# Comparing substitutions in a minibinder for a bacterial UPF0102 protein

The target is the bacterial UPF0102 protein C7373_102202.

Target sequence: MNGGAARLLGRWGEAVAAEDLRRKGWRLVAAGWQCRFGEIDLIAENSKYITFIEVKLRKNADFAPARAAVDRRKQERLRTSAELYLSQHPTDLQPRFDVAEVYAPDGIATRAPEIIYIEDAF

Starting binder sequence: SEPFTREDLLAIFARIMLKEYGGDNPTEETIREAFEEGARFAEEIYGVDREEFKEIFKEVLKKVLQ

The two are predicted to dock like this:
């Protein structure tokens, strides 16, 4: 898969997670929020939490990447990016970091995807 | 929550294509480009029938334009 197709599939995975969050009652605040420290895949709110979400798309089971694991350097960048976001958008909501795993073995043609959330992942 | 259907997932892809080509300001030209490239991608890589994608794309477009 070339770089353009992989990018579109990654964006599709993020949008799938975003729609699932909306169906669960979350308000999607931002998608692909970029700053000098990196990118936050999704930012969503409910009545108690503002969550900064890393989305992992799993297309098939040919390789078994580490589930939910976000390496320490990526965690630090996400925390720093979230701190910048919060400095620009003050809130009384409790900050939280989540991981959303999107299982779509046939990509956009998948019939029954599964989305698993690891809340408070780091 | 309610499970995603195949139609839901293809509709999400159609929205992505519309945004890629037209951003916040779709035009007749960017809509046509989004459909042609989206349909080609879906068919060539995932074997999605072009007519099926066309019907889904039309429904998504109605919602985007209202």
């Amino acid at each position: 898969m070339n770089g353009g197709a992989a990018r579109l599939l990654g964006r599709w995975g993020e949008a799938v997670a975003a729609e699932d969050l909306r169906r669960k009652g979350w308000r999607l605040v931002a998608a692909g929020w970029q700053c000098r420290f990196g990118e936050i895949d999704l930012i969503a709110e409910n009545s108690k939490y503002i969550t900064f979400i890393e989305v992992k798309l799993r297309k098939n089971a040919d390789f078994a990447p580490a589930r939910a694991a976000v390496d320490r350097r990526k965690q630090e960048r996400l925390r720093t990016s979230a701190e910048l976001y919060l400095s620009q958008h003050p809130t009384d909501l409790q900050p939280r970091f989540d991981v959303a795993e999107v299982y779509a073995p046939d990509g956009i043609a998948t019939r029954a995807p599964e989305i698993i959330y690891i809340e408070d992942a780091f | 929550s309610e499970p995603f259907t195949r139609e839901d997932l293809l509709a999400i892809f159609a929205r992505i294509m519309l945004k890629e080509y037209g951003g916040d300001n779709p035009t007749e030209e960017t809509i046509r480009e989004a459909f042609e490239e989206g349909a080609r991608f879906a068919e060539e890589i995932y074997g999605v029938d072009r007519e099926e994608f066309k019907e889904i794309f039309k429904e998504v477009l109605k919602k985007v334009l209202q």

All structures and outcomes described here are computed predictions, and none has been tested in the laboratory.

## 1. Phenylalanine 13 to tyrosine

Changing phenylalanine 13 to tyrosine in the binder's first helix reduces predicted binding, so the starting design remains the parent sequence. Phe13 rests against the target's Trp12 and Ile108. Tyrosine instead meets target Arg11 and Ala15, the binder shifts, and its Leu9 loses contact with target Trp12 and Pro113. The added hydroxyl may be hard to accommodate in the original nonpolar site.

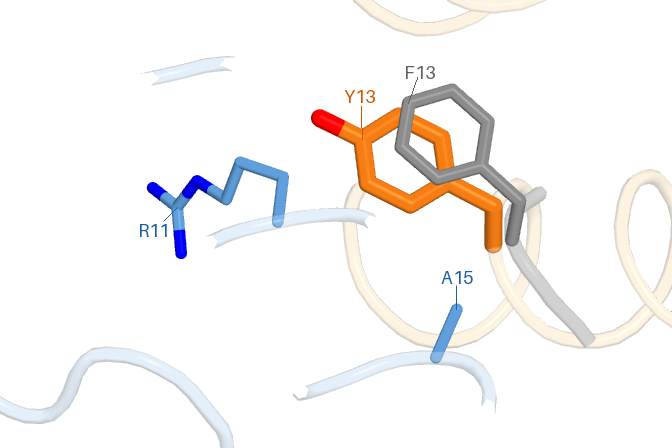
Phenylalanine 13 (gray) to tyrosine (orange), with target Arg11 and Ala15 in blue and the old binder overlaid on the new pose. Each close-up shows one of several predicted models, with close polar atoms joined by dashes; some don't hold up in repeat predictions, and the text doesn't count them.

## 2. Isoleucine 12 to valine

Isoleucine 12 to valine scores far below the parent sequence. From the first helix, binder Ile12 contacts the target's Trp12, Ala15 and Val16, whereas the variant cannot be placed reliably on the target. Valine is only one carbon smaller, which suggests that this hydrophobic patch needs to be closely filled.

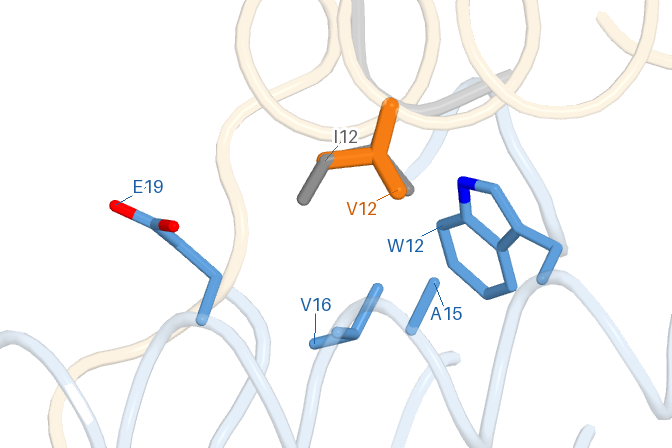
Isoleucine 12 to valine, overlaid on the parent pose beside target Trp12, Ala15, Val16 and Glu19.

## 3. Isoleucine 45 to asparagine

In the second helix, isoleucine 45 to asparagine improves predicted binding, and this variant becomes the parent sequence. Ile45 only grazes the target's Ala5, and asparagine makes no consistent contact, so the interface does not explain the gain. A polar side chain may simply suit a position that the target hardly covers.

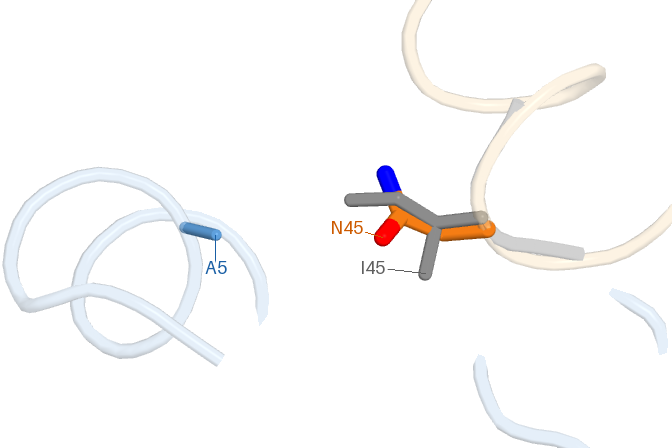
Isoleucine 45 to asparagine, with target Ala5.

## 4. Isoleucine 12 to tryptophan

Isoleucine 12 to tryptophan is expected to reduce affinity greatly. Isoleucine fits against target Trp12, Ala15, Val16 and Glu19, but the variant has no dependable binding position. The large indole ring probably crowds the target helix. Taken with the valine result, this points to a site that is selective about size and shape.

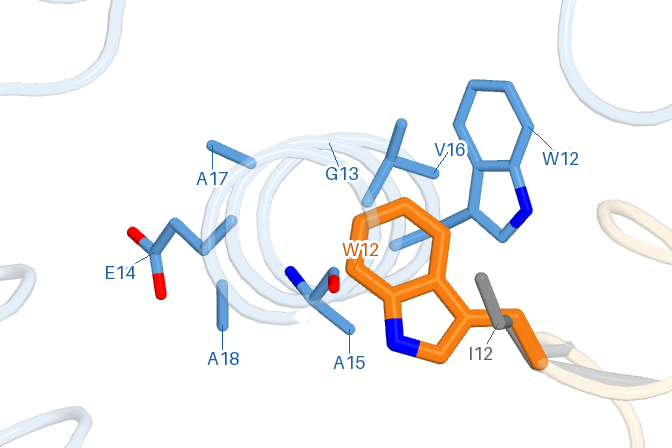
Isoleucine 12 to tryptophan, overlaid on the parent pose along target residues Trp12 through Ala18.

## 5. Aspartate 8 to proline

Aspartate 8 to proline is predicted to destabilize the complex strongly. Binder Asp8 forms a salt bridge with target Arg23, while proline only brushes target Glu19 and Arg22. The binder shifts, gaining some contacts but losing the backbone hydrogen bond between its Leu9 and target Trp12. Proline removes a charge and may also distort the first helix, so either effect could contribute.

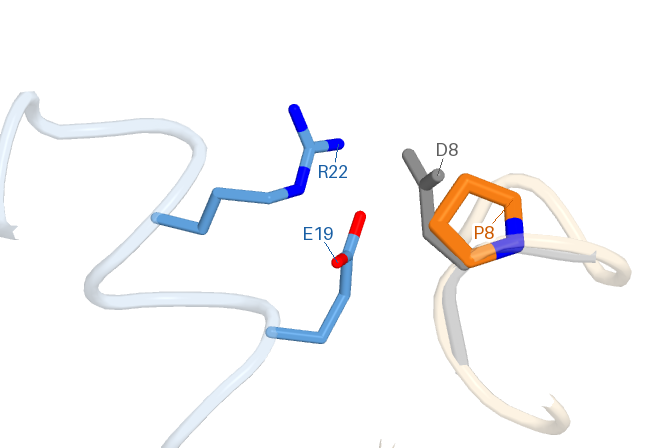
Aspartate 8 to proline near target Glu19 and Arg22, with the old binder overlaid on the new pose.

## 6. Serine 1 to tyrosine

At the binder's N-terminus, serine 1 to tyrosine is inferior by the score. Serine lies against target Arg23, and tyrosine keeps that contact while also reaching target Lys24. The contacts offer no clear reason for the decline, but they show that touching more of the target need not help.

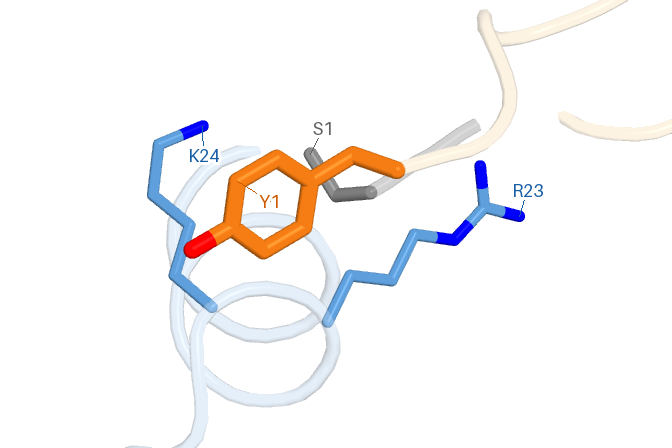
Serine 1 to tyrosine, with target Arg23 and Lys24.

## 7. Alanine 42 to valine

With alanine 42 to valine in the second helix, predicted binding is sharply reduced. Both side chains make only marginal contact with target Ile108, but in the variant the binder's Leu10 loses its own contact with that residue. The branched valine may disturb how the binder's helices fit together around this target loop.

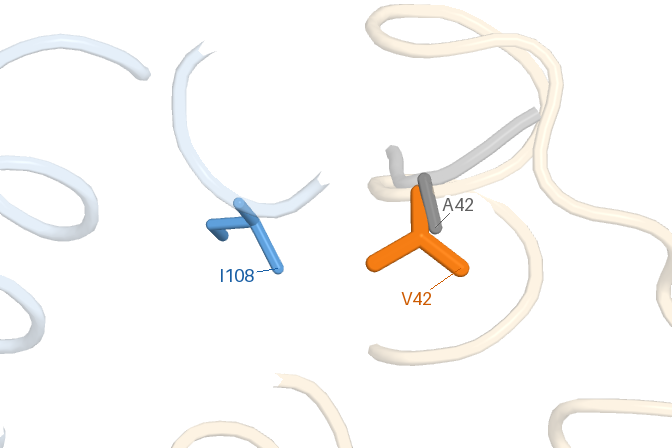
Alanine 42 to valine, beside target Ile108.

## 8. Tyrosine 46 to glutamine

Tyrosine 46 to glutamine, also in the second helix, scores far below the parent sequence. The tyrosine lies along the target loop at Asp106, Gly107 and Ile108. Of these, glutamine retains only Ile108, to whose backbone it forms a hydrogen bond. Elsewhere, binder Phe4 and Val48 gain contacts and Leu9 loses one. The new interactions apparently cannot replace the broad coverage of an aromatic ring.

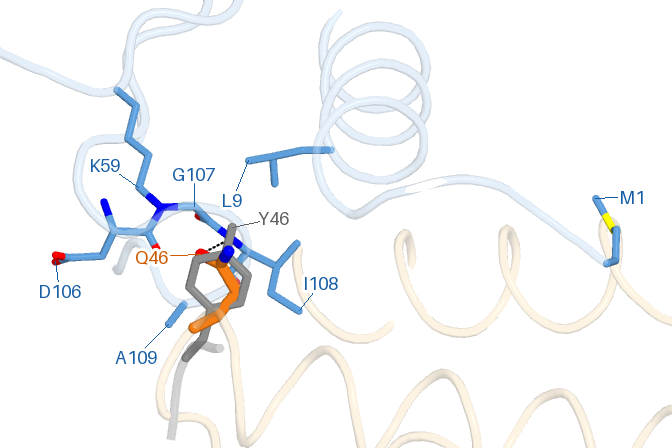
Tyrosine 46 to glutamine, with target residues including Asp106, Gly107, Ile108 and Ala109.

## 9. Phenylalanine 4 to arginine

Changing phenylalanine 4 to arginine is expected to reduce affinity severely. From the binder's N-terminal loop, Phe4 touches Val16, Glu19, Asp20 and Arg23 on the target helix, as well as Pro113 in a target loop. Arginine could in principle pair with the acidic residues, yet the variant's placement is uncertain. The site seems to favor a flat, nonpolar ring over a flexible, charged chain.

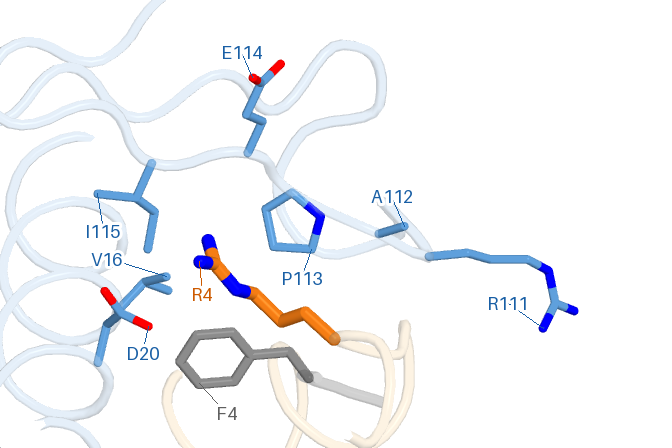
Phenylalanine 4 to arginine, overlaid on the parent pose near target residues including Val16, Asp20 and Pro113.

## 10. Isoleucine 16 to valine

Isoleucine 16 to valine scores above the parent sequence and is carried forward alongside Asn45. In the first helix, binder Ile16 contacts target Arg11 and Trp12, while valine touches only Arg11. Losing a contact does not itself explain the gain, though the smaller side chain may relieve crowding near the target's bulky tryptophan.

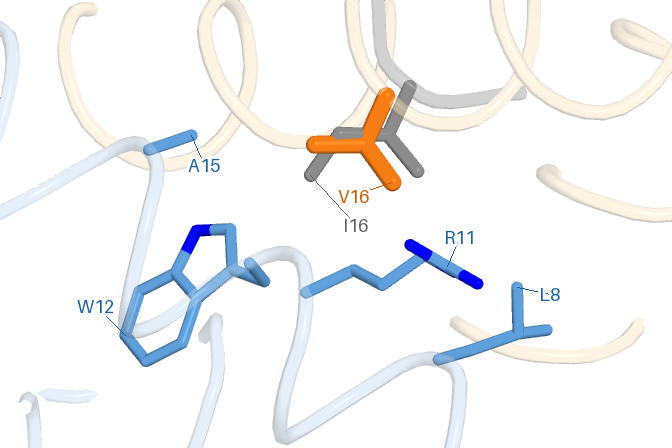
Isoleucine 16 to valine, with target Leu8, Arg11, Trp12 and Ala15.

## 11. Methionine 17 to leucine

Methionine 17 to leucine leaves predicted binding essentially unchanged, and the parent sequence keeps methionine. Both side chains reach from the first helix to target Leu8, so either hydrophobic residue seems adequate. Binder Leu9 loses contact with target Val16, and binder Phe41 with target Leu8 and Ile108, at no evident net cost.

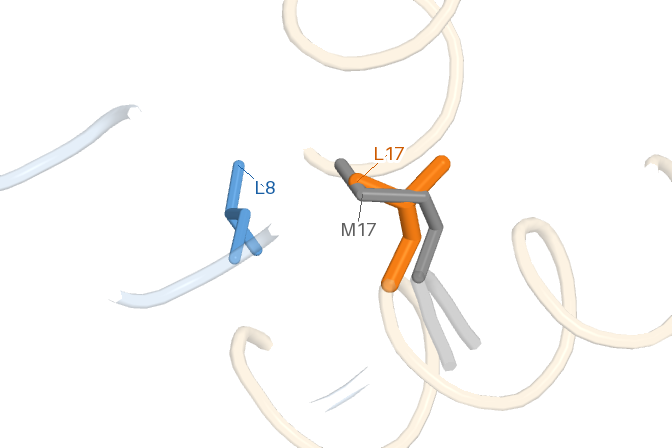
Methionine 17 to leucine, beside target Leu8.

## 12. Phenylalanine 4 to serine

Phenylalanine 4 to serine is far inferior by the score. Serine is too small to span the surface between target Val16, Arg23 and Pro113 as the ring does, and no well-defined complex emerges. With both a small polar residue and a long charged one faring poorly, Phe4 looks like a hydrophobic anchor.

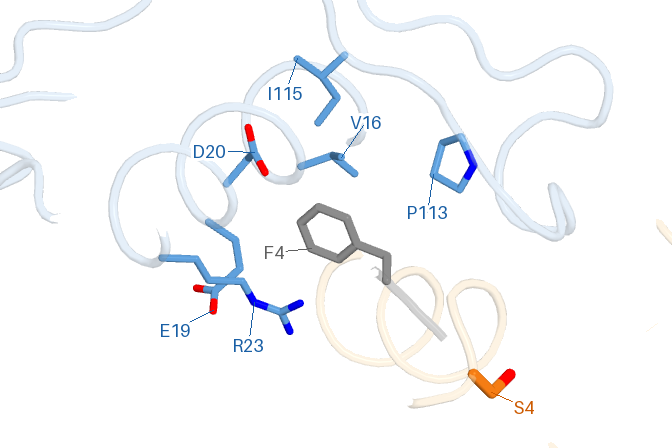
Phenylalanine 4 to serine, overlaid on the parent pose with target Val16, Glu19, Asp20, Arg23, Pro113 and Ile115.

## 13. Phenylalanine 13 to tyrosine

Made in the parent sequence that now carries Val16 and Asn45, phenylalanine 13 to tyrosine greatly reduces predicted binding. This time tyrosine keeps the contact with target Ile108, but both it and binder Ile12 lose touch with target Trp12. In both backgrounds, then, the hydroxyl appears to disrupt packing around that tryptophan.

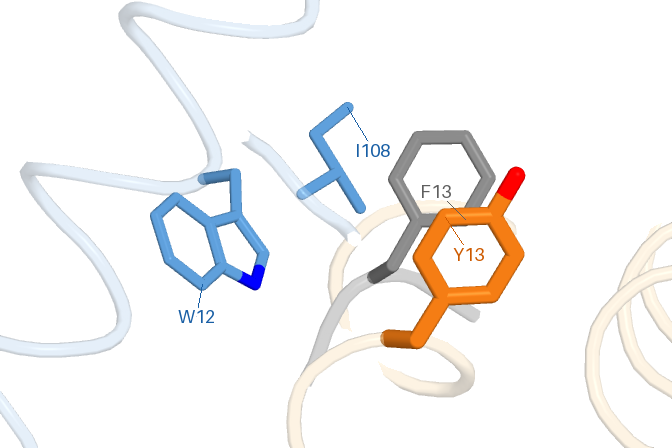
Phenylalanine 13 to tyrosine, with target Trp12 and Ile108.

## 14. Serine 1 to glutamine

Serine 1 to glutamine scores about level with the parent sequence and is not adopted. The contact moves from target Arg23 to neighboring Lys24. This end of the binder seems to accept another polar side chain more readily than the aromatic tyrosine.

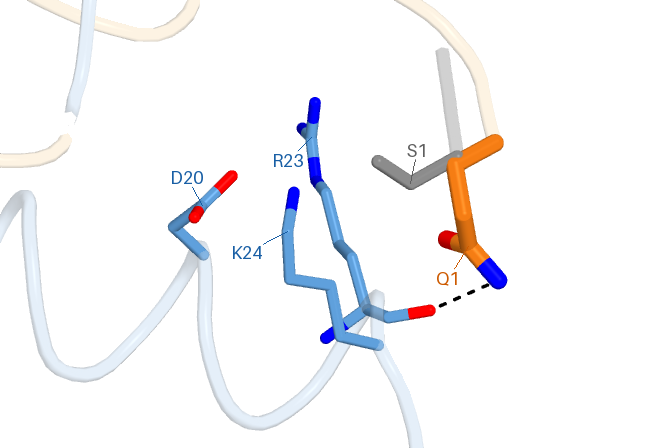
Serine 1 to glutamine, near target Asp20, Arg23 and Lys24.

## 15. Aspartate 8 to glutamate

Aspartate 8 to glutamate is expected to have little effect on affinity, so aspartate stays. Glutamate preserves the salt bridge to target Arg23, although the one between binder Glu20 and target Arg11 is lost. Position 8 appears to tolerate extra length when the negative charge is retained.

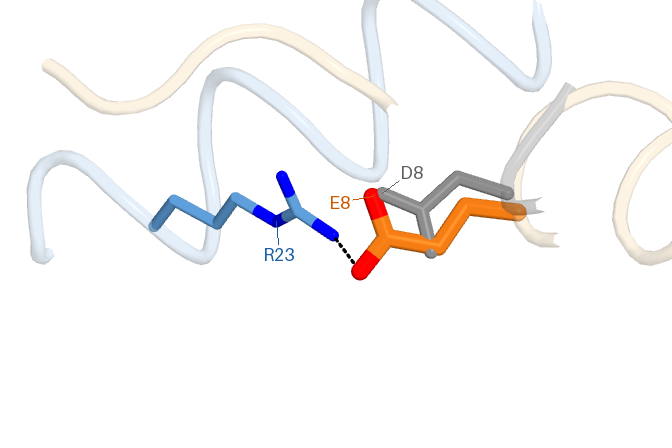
Aspartate 8 to glutamate, with target Arg23.

## 16. Glutamate 20 to leucine

Glutamate 20 to leucine is predicted to destabilize the complex greatly. Near the end of the first helix, binder Glu20 forms salt bridges with target Arg7 and Arg11 and leans on target Leu8. Leucine cannot pair with either arginine, and the variant has no reliable docking position. The missing charge is the likely cause.

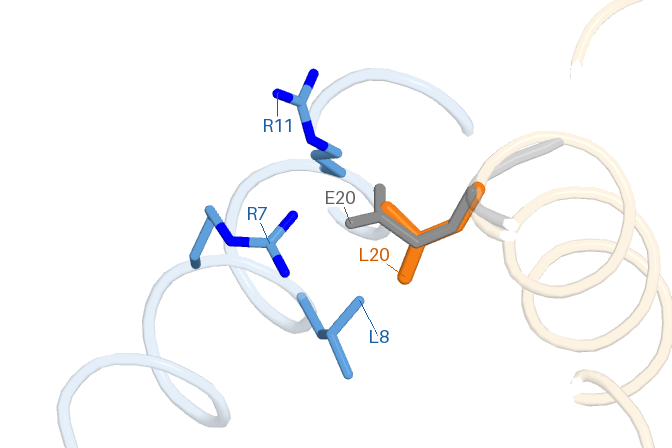
Glutamate 20 to leucine, overlaid on the parent pose with target Arg7, Leu8 and Arg11.

## 17. Proline 3 to glutamate

Predicted binding is about the same after changing proline 3 to glutamate, and the parent sequence is retained. Either residue only skims target Arg23 from the N-terminal loop. The new charge forms no salt bridge, consistent with a position that contributes little directly.

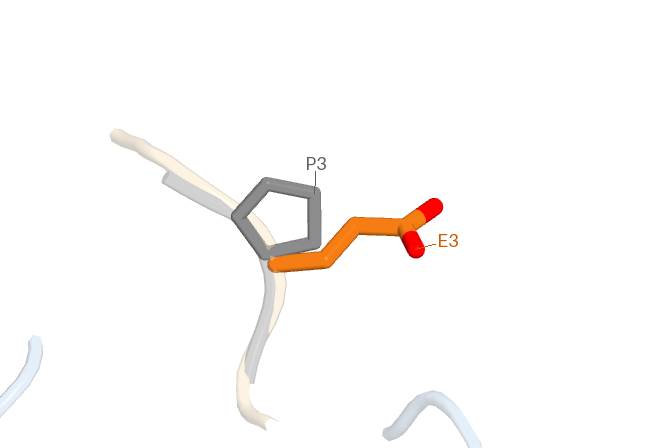
Proline 3 to glutamate, with no target residue close enough to be drawn.

## 18. Glutamate 2 to arginine

Glutamate 2 to arginine scores far below the parent sequence. Binder Glu2 makes a backbone hydrogen bond with target Arg23, while the variant's position on the target is unresolved. A backbone bond need not depend on the side chain, so repulsion between the new arginine and target Arg23 and Lys24 is a plausible, though unproven, explanation.

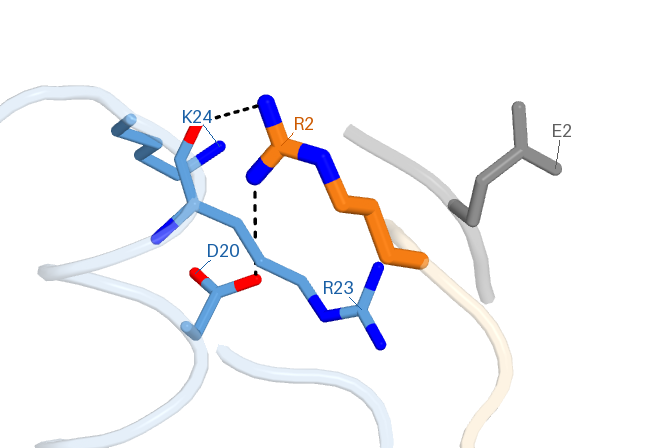
Glutamate 2 to arginine, with target Asp20, Arg23 and Lys24.

## What this target wants from a binder

The best design in the series carries isoleucine 16 to valine and isoleucine 45 to asparagine. It scores far above the starting design, and its interface is predicted with confidence.

Final binder sequence: SEPFTREDLLAIFARVMLKEYGGDNPTEETIREAFEEGARFAEENYGVDREEFKEIFKEVLKKVLQ

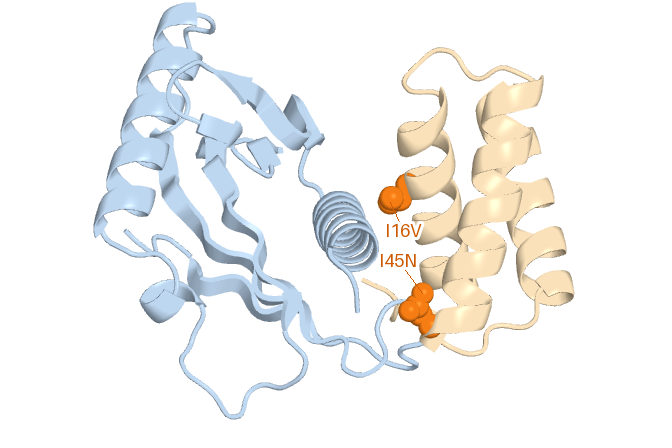
The final complex, with the target in pale blue, the binder in pale orange and its substituted Val16 and Asn45 side chains as orange spheres.

The predictions favor a closely fitted hydrophobic face. Binder Leu9, Ile12 and Phe13 gather around target Trp12, with isoleucine preferred over both valine and tryptophan at position 12, and phenylalanine over tyrosine at position 13. Aromatic rings appear important on either side: binder Phe4 bridges the target helix and Pro113, and binder Tyr46 covers the target loop around Ile108, which binder Leu10 and Phe41 also touch.

They also favor acidic residues facing the target's arginines: binder Glu20 opposite Arg7 and Arg11, and binder Glu2 and either acid at position 8 near Arg23. Valine is preferred to isoleucine at binder position 16, as is asparagine at 45, while positions 1, 3 and 17 allow some variation.

The changes the predictions disfavor are replacing the rings at binder positions 4 and 46 with polar chains, removing the charge at 20, and introducing arginine at 2, proline at 8, tyrosine at 1 or extra bulk at 42.